# An antibody Fv against an eL8/eL30/eS12/Gadd45 domain protein

The binder covers a helix, the loops on either side of it and part of the C-terminal tail of its target, a ribosomal protein eL8/eL30/eS12/Gadd45 domain-containing protein from a Tissierellia bacterium. All structures and outcomes here come from model predictions, and none from experiment.

Target: MDKALTLLGFARKAGNIVSGTEALQDALMKKQIHFLYIAHDCSQASLRQLLRQATNIPMTMHYSRDELAQATGMRPRNAYGVTNRKMALAMAQEMEQGGKSVGKNTSL

Starting design: VH: EVKLVESGGGLVQPGGSLKLSCATSGFTVNDYWMYWVRQNSEKRLEWVAFIAEGTDVIFYADIVKGRFTISRDNAKNTLYLQMSRLKSEDTAMYYCTRGVELPISPDDEVLVEADWGQGTLVTVSA VL: DIQMTQTTSSLSASLGDRVTISCRASQDVEKELNWYQQKPDGTVKLLIFYANRLQSGVPSRFSGSGSGTDYSLTISNLEQEDIATYFCQQSDMIPDTFGGGTKLEIL

Predicted complex (target, then binder):
Amino acid sequence: MDKALTLLGFARKAGNIVSGTEALQDALMKKQIHFLYIAHDCSQASLRQLLRQATNIPMTMHYSRDELAQATGMRPRNAYGVTNRKMALAMAQEMEQGGKSVGKNTSL
Amino acid sequence: EVKLVESGGGLVQPGGSLKLSCATSGFTVNDYWMYWVRQNSEKRLEWVAFIAEGTDVIFYADIVKGRFTISRDNAKNTLYLQMSRLKSEDTAMYYCTRGVELPISPDDEVLVEADWGQGTLVTVSA
Amino acid sequence: DIQMTQTTSSLSASLGDRVTISCRASQDVEKELNWYQQKPDGTVKLLIFYANRLQSGVPSRFSGSGSGTDYSLTISNLEQEDIATYFCQQSDMIPDTFGGGTKLEIL
Repeated sequence: MDKALTLLGFARKAGNIVSGTEALQDALMKKQIHFLYIAHDCSQASLRQLLRQATNIPMTMHYSRDELAQATGMRPRNAYGVTNRKMALAMAQEMEQGGKSVGKNTSL
Repeated sequence: EVKLVESGGGLVQPGGSLKLSCATSGFTVNDYWMYWVRQNSEKRLEWVAFIAEGTDVIFYADIVKGRFTISRDNAKNTLYLQMSRLKSEDTAMYYCTRGVELPISPDDEVLVEADWGQGTLVTVSA
Repeated sequence: DIQMTQTTSSLSASLGDRVTISCRASQDVEKELNWYQQKPDGTVKLLIFYANRLQSGVPSRFSGSGSGTDYSLTISNLEQEDIATYFCQQSDMIPDTFGGGTKLEIL
């Protein structure tokens, strides 16, 4: 009963998720991503690449690839981007209320 | 010259708290991935936490989640590890390390903990 | 988490010898395998990164090899200052994990 994972499942059903390397890169460049779930069992290279692309986007690394795939019903991926701004705010709030860290890349 | 100097270690009772500092010079702490790594009495090295360059993206080892907090103070060029609810198994030498991107080809690099401090000892005993 | 195994915990050798220290990963680490030297005083230095790349300032008598899950560090012409414990570390998958170390003593 993880509320943040439940919200990710709702975002999937509402068509508000982007995943996959090329699609996610495109959506990040178009500033369509408002919250990012990054699997904590990804490679360092993948994480470094995502952080460079995801400036000023709240994100979490709390979940594994398997947990994220199960919550979305999608193929296992290193990251899932949420395109709905209100859902993204709710996800950040649920993570903080649950004592789970939410990070953000603020590099210039 | 790159320097990392840990301090704040000491003897503490179980359940206690301690704040470690890593004073850095020769580089800007915010520009690099920074880590805490510890070595226990059996000489095993374990990573503890990292904070990614220029970000608040943080990851903790499971055994310290909820008890330890990594942070940095860019104005002081210093990395911190706030430890609470300490246990005997937290007894270790704590190292501060800097992650450096080292080239492996003209277009590619790897992230490696290339610079280590000398460590600060934390002893948790009754 | 990727487990790193150094089966040999302690190794004795003579000055001038050539020694090889082994490291095995629980899965392919894509050559993102690093070697560290810890001196008796606790000082840690990077020797080798990316399986076989020599870090700046490290003597050429140190070399690394391997791929996939099996890696090794070779020290040629052992010198007194090589008395240390040697650790492998994978840096392919988060979190980075270390082997248990191999202590080298010189007879």

Binder residues are marked HC (heavy chain) or LC (light chain), and unmarked residues are the target's. Numbering runs sequentially along each chain, without an antibody scheme. Each trial is built on and compared with the best design so far.

## Trial 1: HC T55Q

HC T55, in CDR-H2, rests against N105 in the tail. Basically, glutamine pushes predicted binding downward, and the change is dropped. The variant has no reliable pose, so it is only a guess that the loop prefers a short, branched side chain.

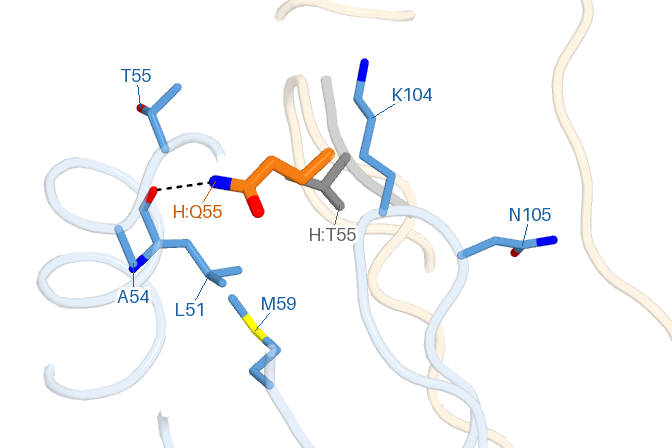
HC T55Q near target L51, M59, K104 and N105, with the old side chain gray, the new one orange and target residues blue. The close-ups each come from a single predicted structure, whose polar contacts are dashed; the description keeps to bonds found in a majority of the models.

## Trial 2: HC F59W

HC F59, also in CDR-H2, lies against H40. With tryptophan, the modelled association improves greatly, and the change is kept. The new ring hydrogen-bonds to H40, including its backbone, and packs against H40 and M61, while HC D56 and HC V57 gain tail contacts. The likely reason is that indole offers both a broader surface and an NH donor that phenylalanine lacks.

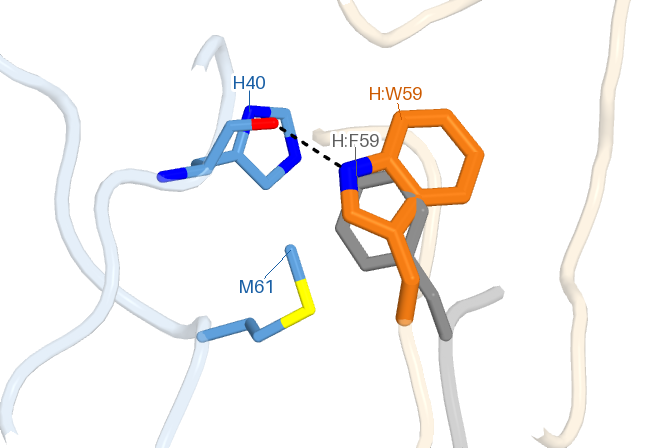
HC F59W with target H40 and M61.

## Trial 3: LC D92K and LC P95T

In CDR-L3, LC D92 makes a backbone-to-backbone hydrogen bond with Q44, and LC P95 has no lasting target contact. The predicted verdict is strongly detrimental, so both changes are discarded. Lysine keeps the backbone bond and threonine stays off the target, but HC F50 loses L47 and M61. Reversing the charge or removing the proline may reshape the loop and shift the docking.

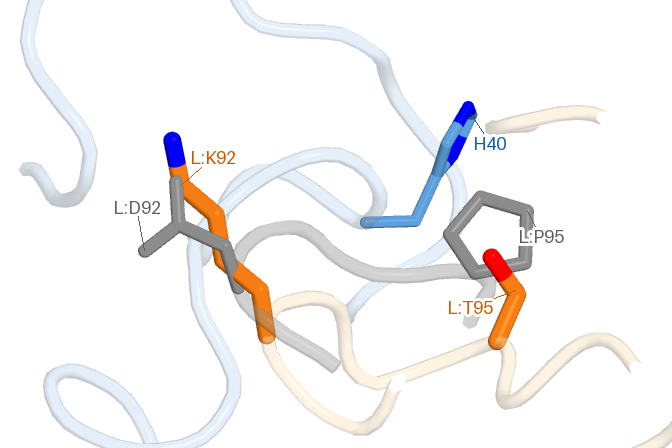
LC D92K and LC P95T with target H40.

## Trial 4: HC E109D and LC E30K

HC E109, in CDR-H3, forms a salt bridge with R52 and a backbone hydrogen bond to R48. LC E30, in CDR-L1, makes no stable contact. Predicted binding after these changes is stronger, and both carry forward. The shorter aspartate keeps the R48 bond but loses R52, and the lysine finds no partner. These contacts do not explain the gain.

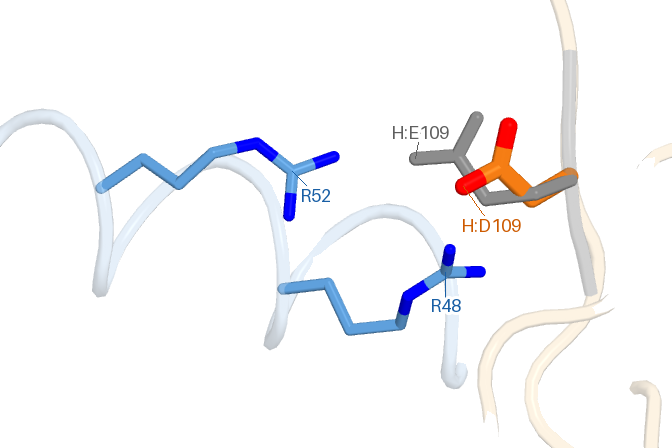
HC E109D with target R48 and R52.

## Trial 5: HC V110T and LC I94T

HC V110, in CDR-H3, grazes R48. LC I94, in CDR-L3, packs against C42, Q44 and L47 and pairs its backbone with C42. The combination is predicted to be a large setback and is dropped. No dependable pose emerges. Each threonine puts a hydroxyl in place of hydrocarbon, and either could be responsible.

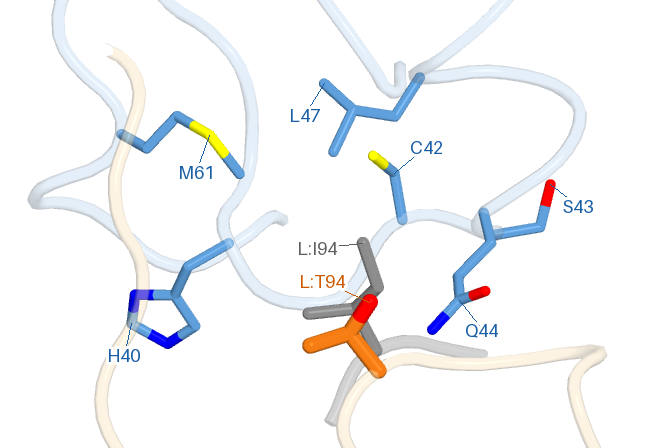
LC I94T with target C42, Q44 and L47.

## Trial 6: HC I58L and LC D92T

HC I58, in CDR-H2, brushes M61 and S101, while LC D92 holds its backbone bond to Q44. Basically, the pair pushes predicted binding far downward, and neither change stays. The model cannot place this variant with confidence. Both changes alter branching next to the backbone, which might disturb their loops.

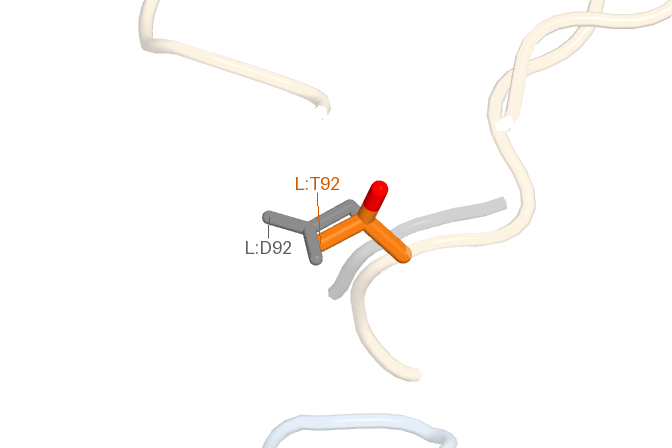
LC D92T laid onto the earlier design's pose, with no target residue close enough to draw.

## Trial 7: LC I94T and LC D96A

LC I94 sits against C42, Q44 and L47, and nearby LC D96 hydrogen-bonds to Q44. With both changed, the modelled association improves, and this becomes the best design so far. Threonine keeps the backbone pairing, adds a hydrogen bond to the C42 backbone and packs on D41 instead, while alanine only skims Q44.

A hydroxyl may suit this exposed loop backbone, and removing the aspartate may avoid partly burying a charge. Neither change is isolated. Trial 5's loss could therefore come from HC V110T, or from LC T94 needing alanine nearby.

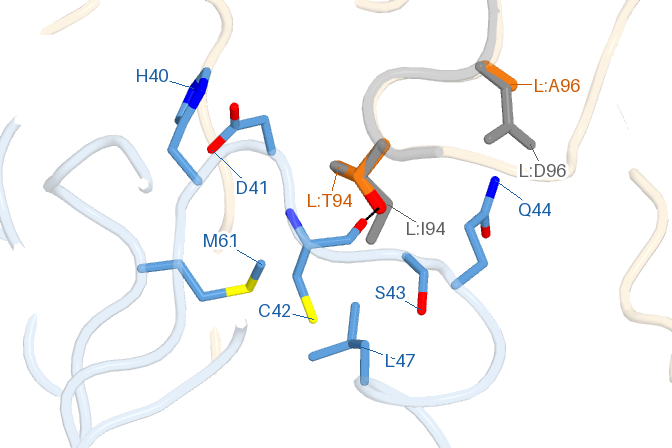
LC I94T and LC D96A with target D41, C42, Q44 and L47.

## Trial 8: HC L111F

HC L111, in CDR-H3, packs along R48. The predicted verdict on phenylalanine is severely detrimental, so leucine stays. The ring still meets R48, but HC E101 loses its salt bridge there and HC D56 and HC V57 lose contacts with K104. The bulkier side chain probably displaces its neighbors and shifts the binder.

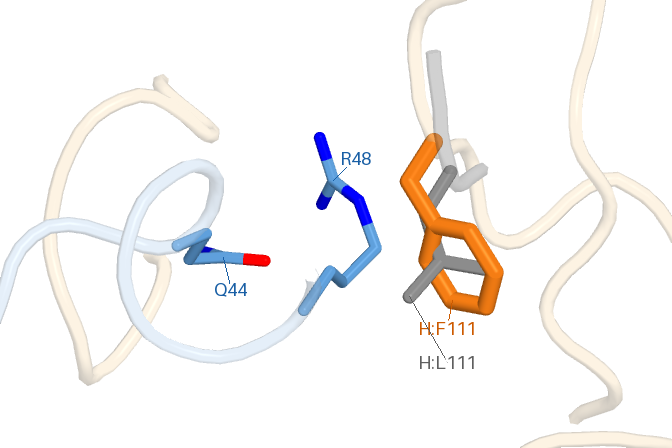
HC L111F with target Q44 and R48.

## Trial 9: HC V110R and LC T94A

HC V110 has only a glancing contact with R48, while LC T94 touches D41 and hydrogen-bonds to C42. Predicted binding after these changes is much weaker, and both are discarded. There is no trustworthy pose. Arginine brings positive charge near R48 and alanine removes a hydroxyl, so either could hurt. Both replacements of HC V110 accompany a lost pose, which suggests a role in shaping CDR-H3.

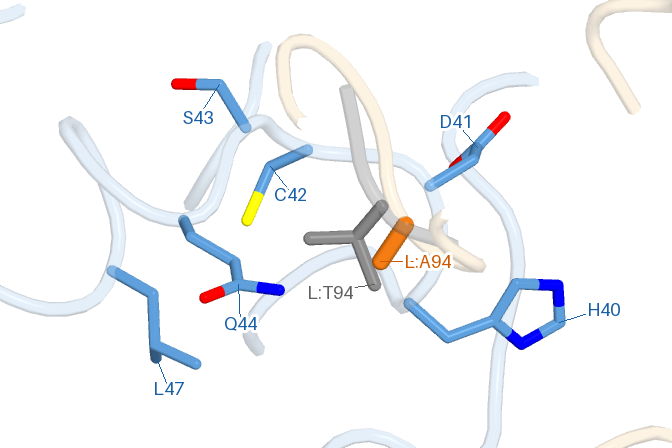
LC T94A with target D41, C42 and Q44.

## Trial 10: LC S91Y

LC S91, in CDR-L3, only just reaches Q44. Tyrosine is predicted to be a major setback and is not kept. It makes no lasting target contact. Q44 now meets HC W33 and HC Y35, while the backbone bonds from LC D92 to Q44 and HC D109 to R48 disappear. The ring likely crowds this spot and repositions the helix against the binder.

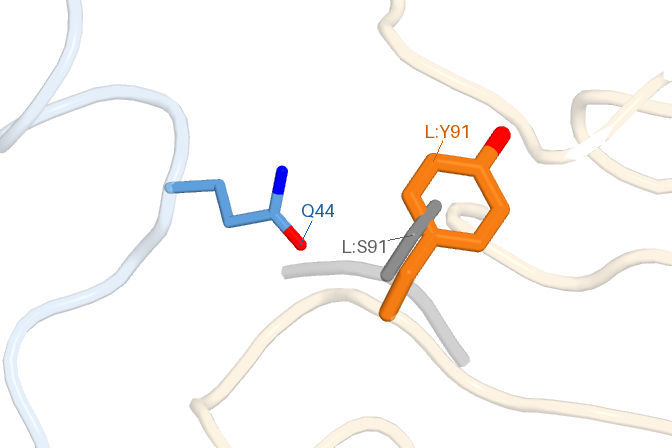
LC S91Y with target Q44.

## Trial 11: HC I58F and HC D109M

HC I58 lightly touches M61 and S101. In the best design so far, HC D109 holds R48 through both a backbone hydrogen bond and a salt bridge. Basically, these changes push predicted binding sharply downward, and both are dropped. Phenylalanine packs on S101, but HC F50 loses M61 and HC K65 loses H62. Methionine keeps only the backbone bond. A shifted CDR-H2, the missing salt bridge or both may be the cause.

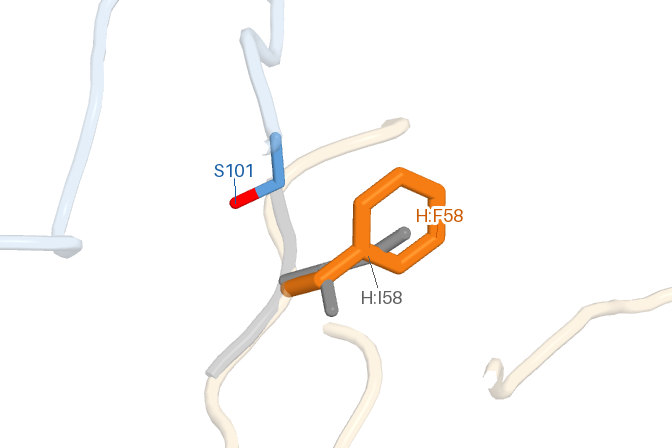
HC I58F with target S101.

## Trial 12: LC S91H and LC T94S

LC S91 sits at the edge of Q44, and LC T94 engages D41 and C42. With histidine and serine, the modelled association deteriorates, so neither carries forward. Histidine packs on Q44, and serine keeps threonine's contacts while adding a hydrogen bond to Q44. The added contacts do not account for the loss, though crowding at LC 91 would fit the tyrosine result.

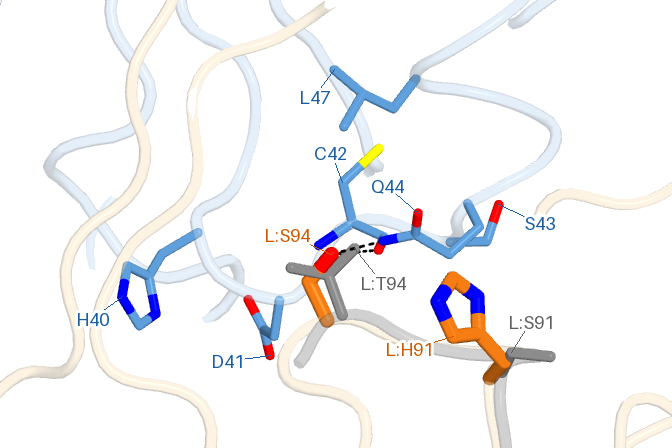
LC T94S and LC S91H with target D41, C42 and Q44.

## Trial 13: HC D56Q and LC T94L

HC D56, in CDR-H2, pairs its backbone with K104, as LC T94 does with C42. The predicted verdict is detrimental, and the pair is set aside. Both backbone pairings survive. Leucine packs against D41, C42 and Q44 but lacks threonine's extra hydrogen bond, and HC F50 and HC W59 both lose M61. Leucine's bulk may nudge the binder away, or the acid may be missed near the positive K104.

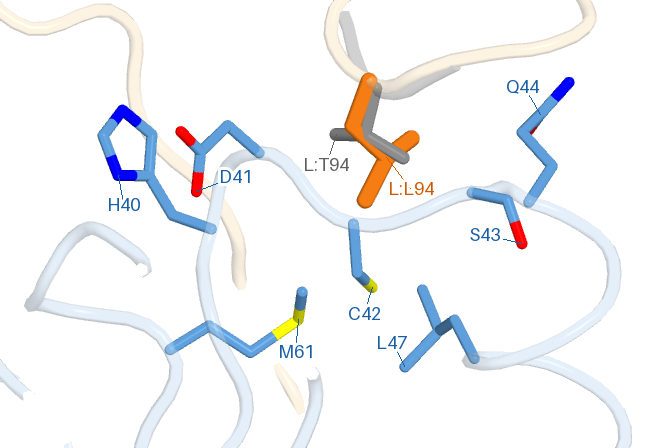
LC T94L with target D41, C42, Q44 and M61.

## Trial 14: HC G54K and HC D109T

HC G54, in CDR-H2, skims N105 and T106, while HC D109 grips R48. Predicted binding after these changes is about the same, so the best design so far stands. Lysine lies against S107, and threonine keeps the backbone bond to R48 while replacing the salt bridge with a hydrogen bond. A small polar residue may suffice at HC 109, unless the two effects cancel.

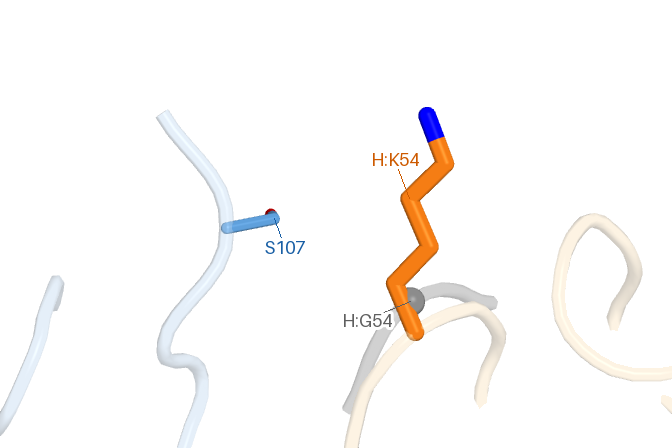
HC G54K with target S107.

## Trial 15: HC W33E and HC W59H

HC W33, in CDR-H1, covers L47, R48 and L51, and HC W59 engages H40 and M61. Replacing both is predicted to be a large setback, and the tryptophans stay. The variant has no convincing pose. Glutamate probably suits the leucines poorly, and histidine offers less packing surface, though their effects cannot be separated.

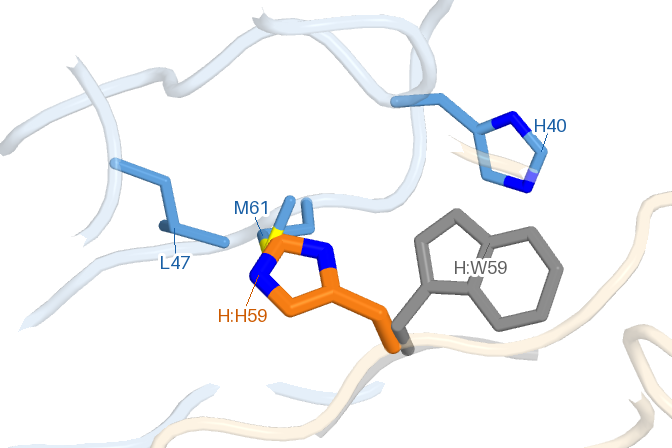
HC W59H laid onto the earlier design's pose, with target H40, L47 and M61.

## What this target wants from a binder

The overall best design comes from trial 7. It carries HC F59W, HC E109D, LC E30K, LC I94T and LC D96A, and is predicted to bind far better than the start.

Final design: VH: EVKLVESGGGLVQPGGSLKLSCATSGFTVNDYWMYWVRQNSEKRLEWVAFIAEGTDVIWYADIVKGRFTISRDNAKNTLYLQMSRLKSEDTAMYYCTRGVELPISPDDDVLVEADWGQGTLVTVSA VL: DIQMTQTTSSLSASLGDRVTISCRASQDVKKELNWYQQKPDGTVKLLIFYANRLQSGVPSRFSGSGSGTDYSLTISNLEQEDIATYFCQQSDMTPATFGGGTKLEIL

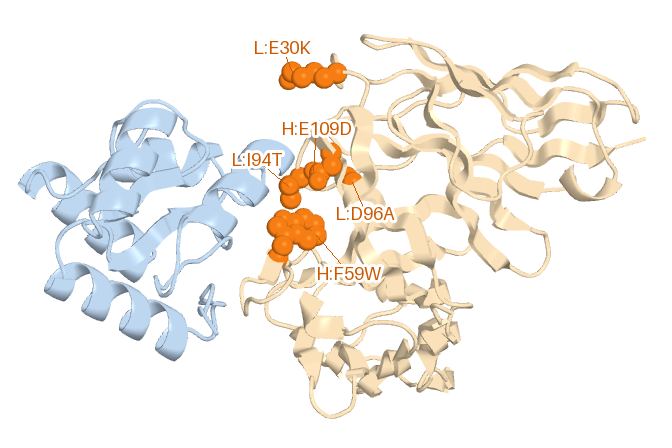
The final complex, with the target pale blue, the binder pale orange and side chains that differ from the start as orange spheres.

The predictions favor hydrophobic cover for L47, L51, M59 and M61, supplied by HC W33, HC F50 and HC V57. Tryptophan at HC 59, which both packs and hydrogen-bonds at H40, is the clearest single gain. Around R48 they favor leucine at HC 111 and acidic partners at HC 101 and HC 109, though threonine may serve at the latter.

Backbone hydrogen bonds hold the edges: HC D56 to K104, LC D92 to Q44 and LC T94 to C42. The favored CDR-L3 pairs threonine at LC 94 with alanine at LC 96.

The predictions argue against rings at LC 91 or HC 111 and glutamine at HC 55. Paired changes also suggest leaving HC I58, HC V110, LC D92 and LC P95 alone, since residues with little side-chain contact may still hold the loops in shape.